# A nanobody against a Hyphomicrobiales ATP-grasp domain-containing protein

An arginine projects from a helix of the target, an ATP-grasp domain-containing protein from Hyphomicrobiales, in a site that also includes a loop phenylalanine and a run of aspartates. Every statement about binding here is inferred from predicted structures, and neither structures nor outcomes come from measurement.

Target sequence (possibly one domain of the protein): MAQSDFVRYSGGMTQDQDIPNNVKRAVEKVLRDRLGPAGFSGADIRADRDVDGDPILLVDVNYNFVDRPISSKITFGLPTEVRKALISLGESRFPQIRHHFNEQQKIAS

Starting nanobody: DVQLQASGGGSVQAGGSLRLSCVASQNLSSFYEMGWYRQVPGSQRERVALIIDDFTHYAGSVEGRFTISRDNAKNSIYLQMNNLKPEDSAVYYCRAYGDKKYWGQGTQVTVSS

Here is the predicted structure of the unmutated complex.
């Protein structure tokens, strides 16, 4: 039962996104290569808009628990690496990455 | 906040060259990406070139003719524009993308046939 005040289908999370499969695979490859040691288990990638209304790729990264501390630096430079891969494929939307670590996961400083 | 000062625009005959400069008010390492965009009246602003660390990328229409570069010591990026064509006429803007998007004021490039 859809309510009319959600006609936008939550704005940038609408089902009208056009994200080519090669773009999704390229992003996932960069994430797996960099975040494998952190327990990377997959990513959900969808079209969205940032706080200024500009189009972005919203990248929600999921992790398996790793029974050891993970470096807080594991994600440094990651948006830049993803951006380079996207630009090489003609994808102009900036990747906004959100990390969903297991709540018990230890992060070293 | 962050200021970007673009310069180097002007008028030139087709086949000529121009060099655009963009000076940032802070260290370039604070940005994920910098680049040059251009716009003609009535059209959307289009990306021309960008630089991410040592990675560069160009619009197909300018590849081989334009070169983006950076000088971290001068907090600057440049756009060397060779073999200019009338269709390159536009207002050129530099952009730096860090915690948010920063735009310079435009510099006009006019290429006569």
């Amino acid at each position: 039962m859809a309510q009319s005040d959600f006609v936008r289908y939550s704005g940038g999370m609408t089902q009208d996104q056009d994200i080519p499969n090669n773009v999704k695979r390229a992003v996932e490859k960069v994430l797996r290569d960099r975040l494998g040691p952190a327990g990377f288990s997959g990513a959900d990638i969808r079209a969205d808009r940032d706080v200024d209304g500009d189009p972005i790729l919203l990248v929600d990264v999921n992790y398996n628990f790793v029974d050891r501390p993970i470096s807080s630096k594991i994600t440094f430079g990651l948006p830049t690496e993803v951006r380079k891969a996207l630009i090489s494929l003609g994808e102009s939307r900036f990747p906004q990455i959100r990390h969903h670590f297991n709540e018990q996961q230890k992060i070293a400083s | 906040d962050v200021q970007l000062q673009a310069s180097g625009g002007g008028s030139v005959q087709a086949g000529g060259s121009l060099r655009l400069s963009c000076v940032a008010s802070q260290n370039l390492s604070s940005f994920y990406e910098m680049g040059w965009y251009r716009q003609v009246p009535g059209s959307q602003r289009e990306r021309v070139a960008l630089i991410i660390d040592d990675f560069t990328h160009y619009a197909g229409s300018v590849e081989g003719r334009f070169t983006i570069s950076r000088d971290n010591a001068k907090n600057s990026i440049y756009l060397q524009m060779n073999n200019l064509k009338p269709e390159d006429s536009a207002v050129y803007y530099c952009r730096a993308y860090g915690d948010k998007k920063y735009w310079g004021q435009g510099t006009q490039v006019t290429v006569s046939s």

Numbering is sequential along each chain and follows no antibody scheme. Substitutions are always in the nanobody, and each trial is compared with the parent sequence, the best design so far.

## The helix and its surroundings

Trial 1 makes L50I in CDR2. The starting design has no reliable pose, so L50 has no assignable contacts. The variant ranks higher and becomes the parent sequence. I50 rests against target I87, and since the two side chains are isomers, shape probably matters more than hydrophobicity.

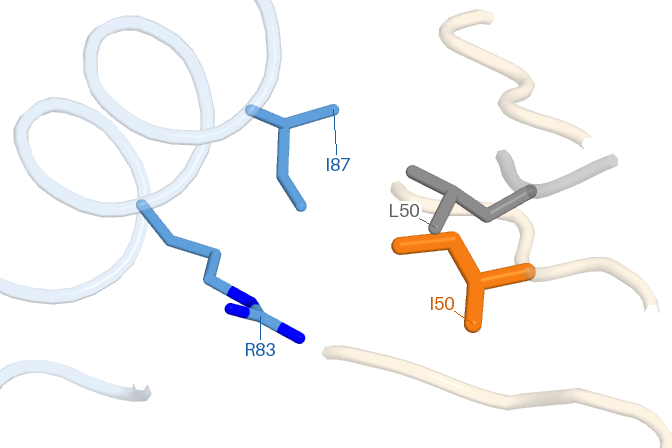
L50I near target R83 and I87, with the old side chain gray, the new one orange and target residues blue. Here and below, any dashes link polar atoms that lie close in one sampled model; the text counts only contacts that most of the models share.

Trial 2 combines E33P in CDR1 with H57E in CDR2. E33 forms a salt bridge with target R83, and H57 touches target I87. Predicted binding is much weaker, with no dependable pose. Losing the ion pair or placing a charge beside a hydrophobic residue could each be responsible.

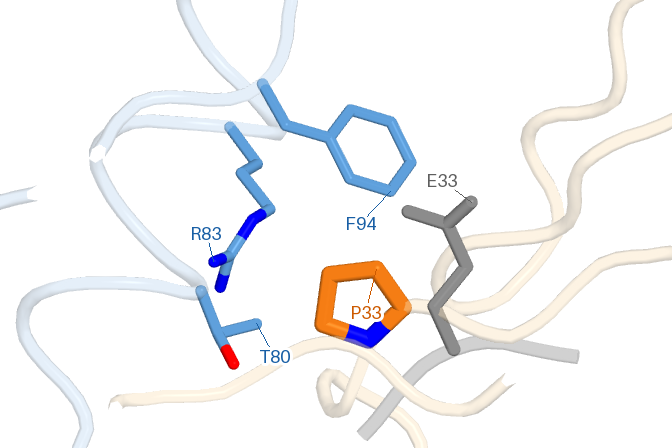
E33P with target T80, R83 and F94.

Trial 3 makes E33S, I52L, Y97F and K101R. Besides the E33 bridge, these affect I52 against target T80, R83 and K84, Y97 against target F94, and K101, which pairs with target D50, D52 and D54. The set ranks far lower and cannot be placed reliably. E33S is the least conservative change and a natural suspect, but it is not isolated.

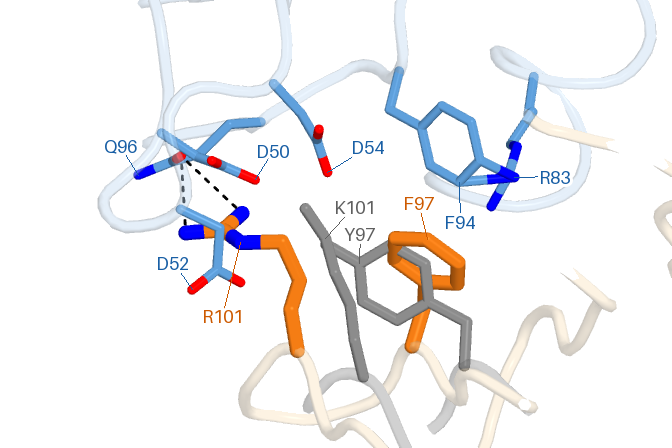
K101R and Y97F with target D50, D52, D54 and F94.

Trial 4 rewrites CDR2 with I52D, D53P, F55G and H57E. I52 lies on the helix, D53 pairs with target K84, F55 covers target K84 and I87, and H57 also meets I87. The changes are predicted to destabilize the complex severely, leaving no settled pose. Stripping hydrophobic cover and a salt bridge together is a likely cause.

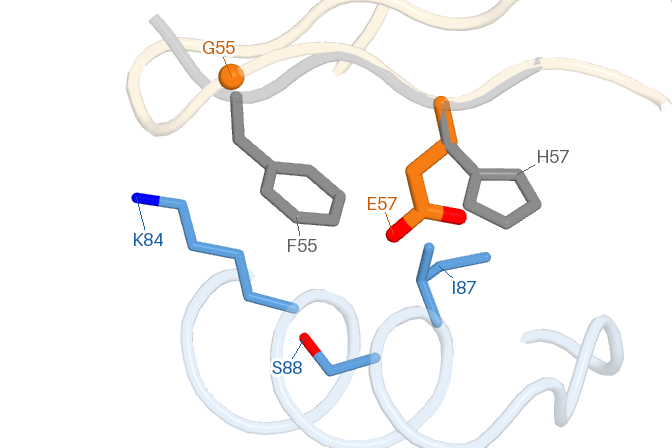
H57E and F55G, laid onto the parent's pose, near target K84 and I87.

## The aspartate cluster

Trial 5 makes K101E alone, in CDR3, where the lysine bridges target D50, D52 and D54. Expected affinity falls sharply, and the pose becomes uncertain. A carboxylate here would probably be repelled by the cluster that attracts lysine.

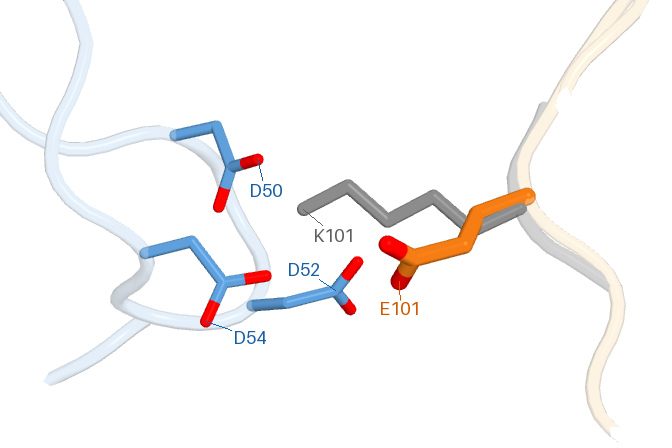
K101E, laid onto the parent's pose, beside target D50, D52 and D54.

## Around target R83 and I87

Trial 6 pairs E33P with I50L, altering the partners of target R83 and I87 respectively. The variant ranks far lower and has no reliable placement. It both removes a salt bridge and undoes trial 1, so either substitution might suffice.

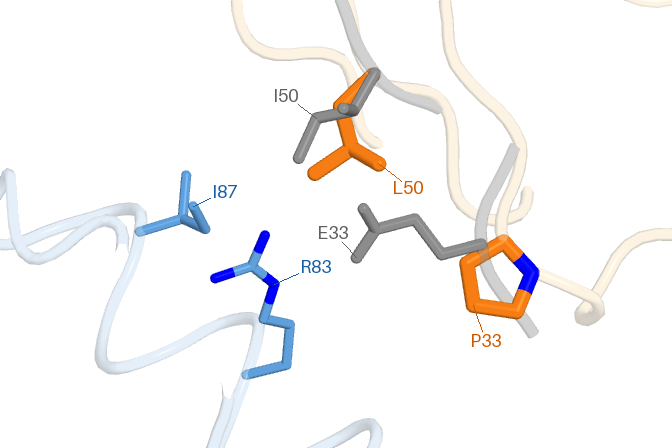
I50L and E33P, laid onto the parent's pose, with target R83 and I87.

Trial 7 makes I50L, I52H, F55T and R95G. The first three positions line the target helix, while R95 in CDR3 sits near the like charge of target R83. Together they are predicted to impair binding greatly, and no clear pose emerges. Any relief of repulsion is apparently outweighed, perhaps by poorer packing.

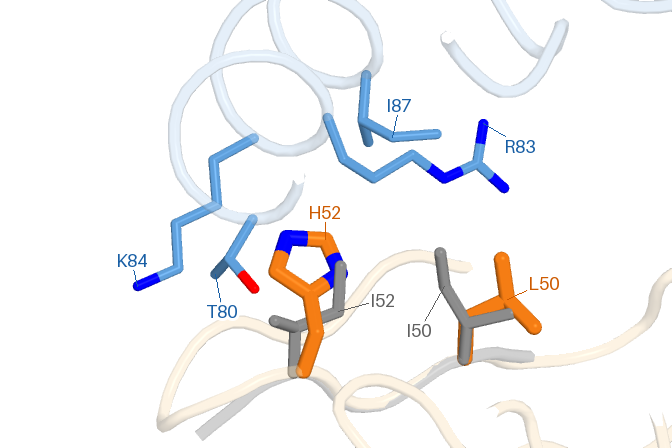
I52H and I50L, laid onto the parent's pose, near target T80, R83, K84 and I87.

Trial 8 tests E33W by itself, replacing the glutamate paired with target R83. Predicted binding is far weaker, and the model finds no convincing pose. Tryptophan can stack on arginine, but here the lost charge, the added bulk or both seem too costly.

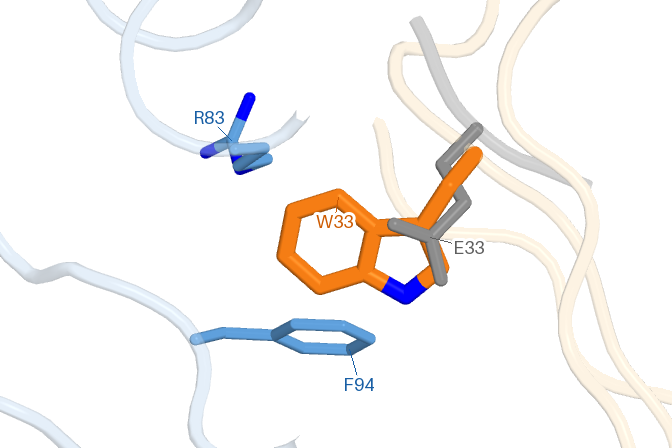
E33W with target R83 and F94.

Trial 9 isolates F55T, whose original ring lies across target K84 and I87. This is expected to reduce affinity greatly, with no trustworthy pose remaining. Threonine is probably too small and polar to cover the isoleucine and the lysine's aliphatic stem.

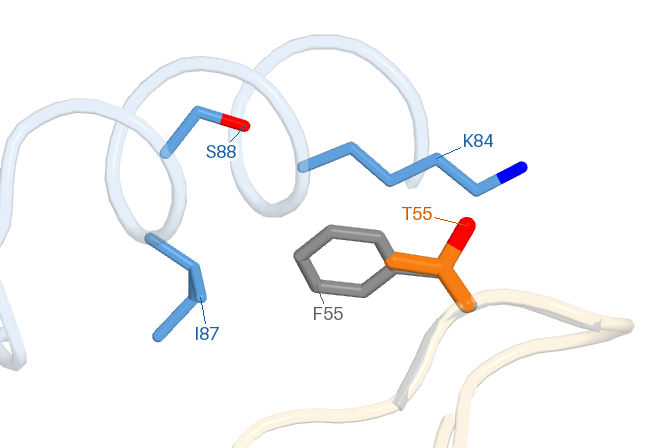
F55T, laid onto the parent's pose, near target K84 and I87.

## Target F94 and the loop before the helix

Trial 10 makes Y32M in CDR1, where the tyrosine contacts target F94. The ranking is essentially unchanged, and the parent sequence stays. M32 keeps F94 and also reaches target P79 and T80, so extra contacts need not bring a predicted gain.

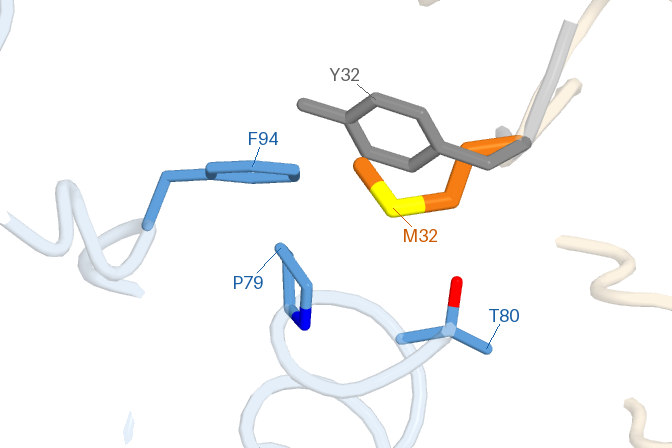
Y32M with target P79, T80 and F94.

Trial 11 makes Y32F and Y97F, removing the hydroxyls from two rings that touch target F94. The pair is predicted to improve binding and is carried forward. Both rings keep that contact and E33 joins them, while the D53 bridge to target K84 and the close approach of R95 to target R83 disappear. A less polar pocket around F94 may help, though neither substitution can be credited alone.

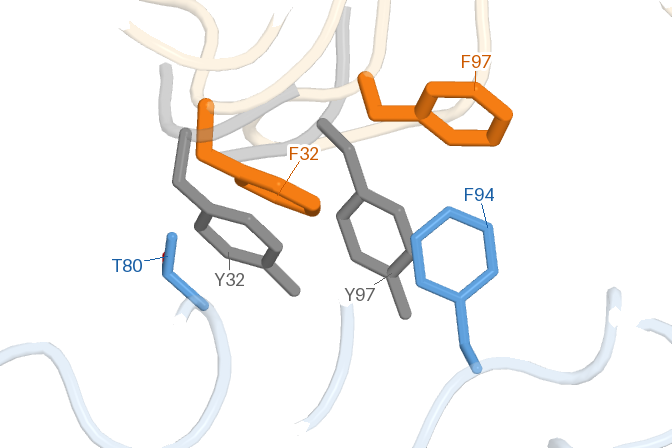
Y32F and Y97F with target T80 and F94.

Trial 12 makes F31H, F32Y, I50F and F97R. F31 has no consistent contact, F32 and F97 touch target F94, and I50 meets target I87. The variant ranks higher and becomes the parent sequence, in a shifted pose. H31 touches target G77 and makes a backbone hydrogen bond to T80, Y32 only grazes T80, and F50 keeps I87. R97 stays against F94 while pairing with target D50, a plausible advantage where aromatic and acidic surfaces meet, though it is not tested alone.

Elsewhere, D53 regains its bridge to target K84, and D99 hydrogen-bonds to the backbone of target G77. E33 leaves F94, F55 leaves K84, and H57 leaves I87.

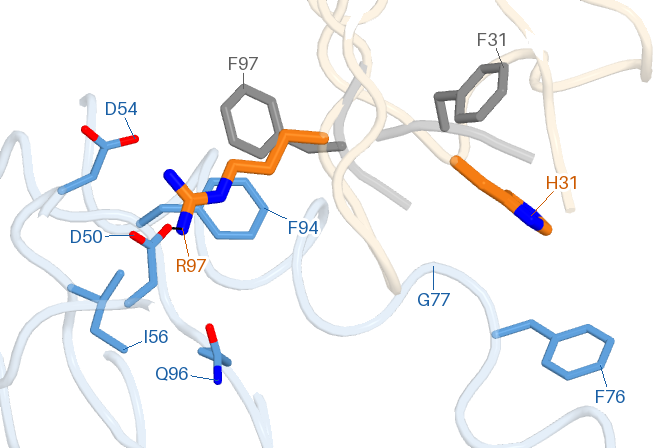
F97R and F31H, with the old binder laid onto the new pose, near target D50, G77 and F94.

Trial 13 makes D99S in CDR3, changing the residue bonded to the target G77 backbone. It is predicted to destabilize the complex markedly, and the pose is no longer dependable. Serine may be too short, or too weak an acceptor, to preserve that bond.

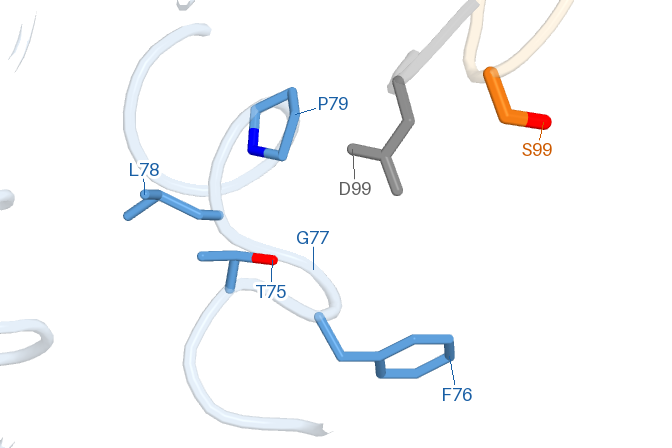
D99S beside target F76, G77 and L78.

Trial 14 combines H31L, F50L, I52A and R97Y. H31 contacts target G77 and T80, F50 and I52 lie on the helix, and R97 engages target D50 and F94. Predicted binding is much weaker, with no reliable placement. Reduced helix coverage and the missing positive charge could both contribute.

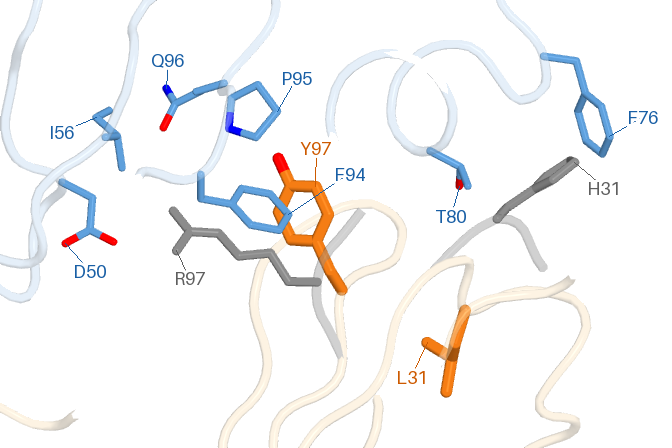
R97Y and H31L with target D50, T80 and F94.

## Packing along the helix

Trial 15 makes E33P and I52V, at the partner of target R83 and the residue spanning target T80, R83 and K84. The design ranks far lower and adopts a shifted pose. P33 touches R83 and F94 without an ion pair, and V52 moves to I87. The H31 hydrogen bond and the D53 bridge are lost. Framework Y37 and R47 gain contacts with target D54 and P55 respectively, and R47 moves away from R83, but these changes apparently do not compensate.

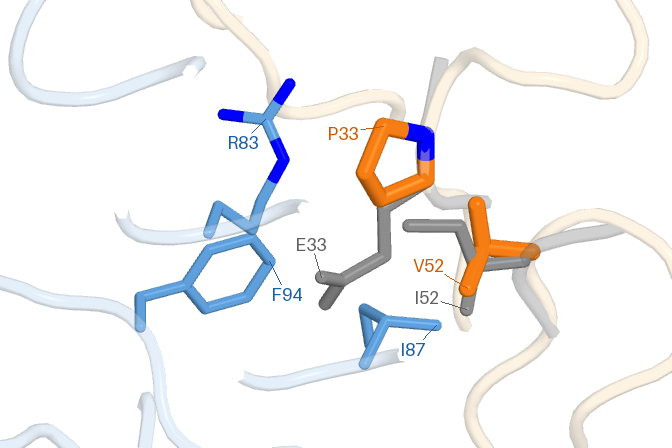
I52V and E33P, with the old binder laid onto the new pose, near target R83, I87 and F94.

Trial 16 makes I52L alone, at that same contact with target T80, R83 and K84. It is expected to enhance affinity and is kept. Leucine touches the same residues, so the contacts do not explain the gain; a better fit of shape is possible. Its presence in trial 3, on a different parent, shows how a combined result can hide a useful substitution.

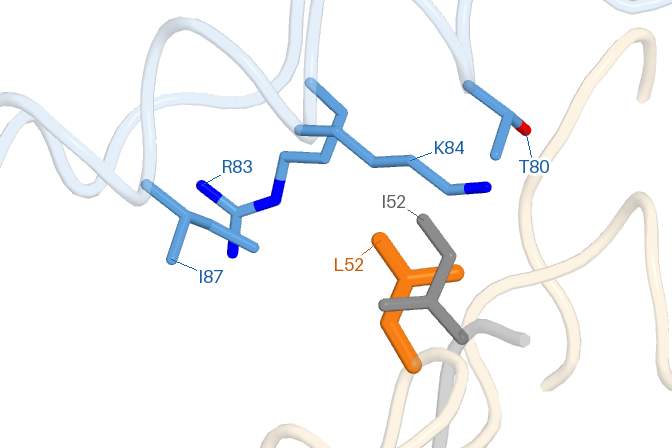
I52L with target T80, R83, K84 and I87.

Trial 17 makes H31F and F50Y. H31 has the backbone hydrogen bond to target T80, and F50 lies against target I87. The pair is predicted to impair binding severely, and no firm pose results. A hydroxyl beside I87 or a disturbed CDR1 could be the cause.

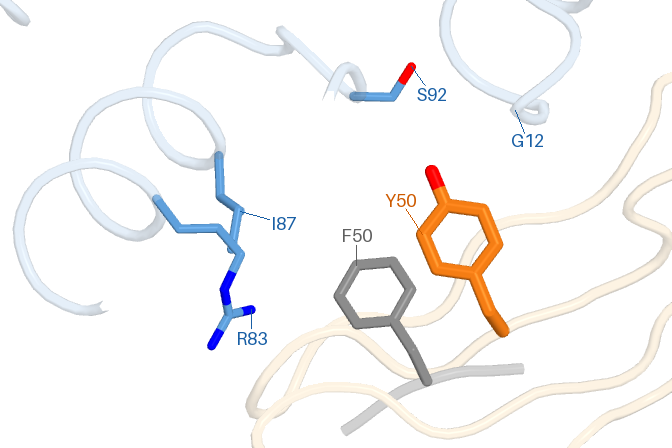
F50Y near target R83 and I87.

## The whole interface

The best design comes from trial 16. It ranks far above the start, has a confidently predicted interface, and differs by F31H, L50F, I52L and Y97R.

Final nanobody: DVQLQASGGGSVQAGGSLRLSCVASQNLSSHYEMGWYRQVPGSQRERVAFILDDFTHYAGSVEGRFTISRDNAKNSIYLQMNNLKPEDSAVYYCRARGDKKYWGQGTQVTVSS

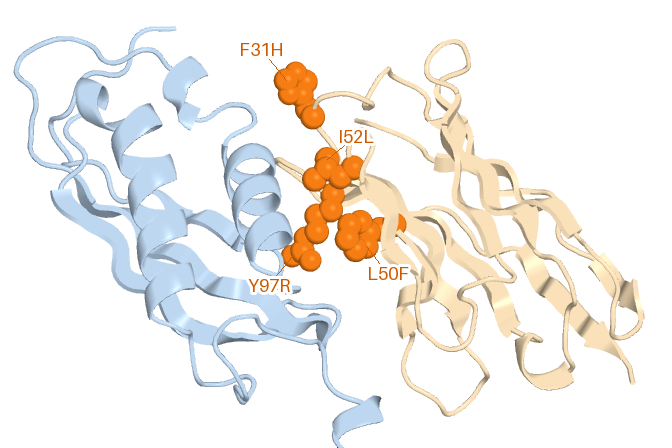
The final complex, with the target pale blue, the nanobody pale orange and side chains that differ from the start as orange spheres.

On the target helix, the predictions favor hydrophobic cover flanked by acids. Nanobody F50 and F55 cover target I87, L52 spans T80, R83 and K84, and E33 and D53 pair with R83 and K84 respectively. Nanobody H31 adds a backbone hydrogen bond to T80, while framework R47 remains near the like charge of R83.

At the target's aspartates, they favor positive side chains. Nanobody K101 bridges D50, D52 and D54, R95 pairs with D54, and R97 pairs with D50 while touching F94. Framework W103 hydrogen-bonds to target D52. Nanobody D99 holds the target loop, touching F76 and bonding to the G77 backbone.

The clearest things to avoid, each predicted to weaken binding on its own, are an acid at nanobody position 101, tryptophan at 33, threonine at 55 and serine at 99. Every variant lacking E33 ranks far lower, and leucine at 50 appears only in low-ranking designs. Position 32 looks more tolerant.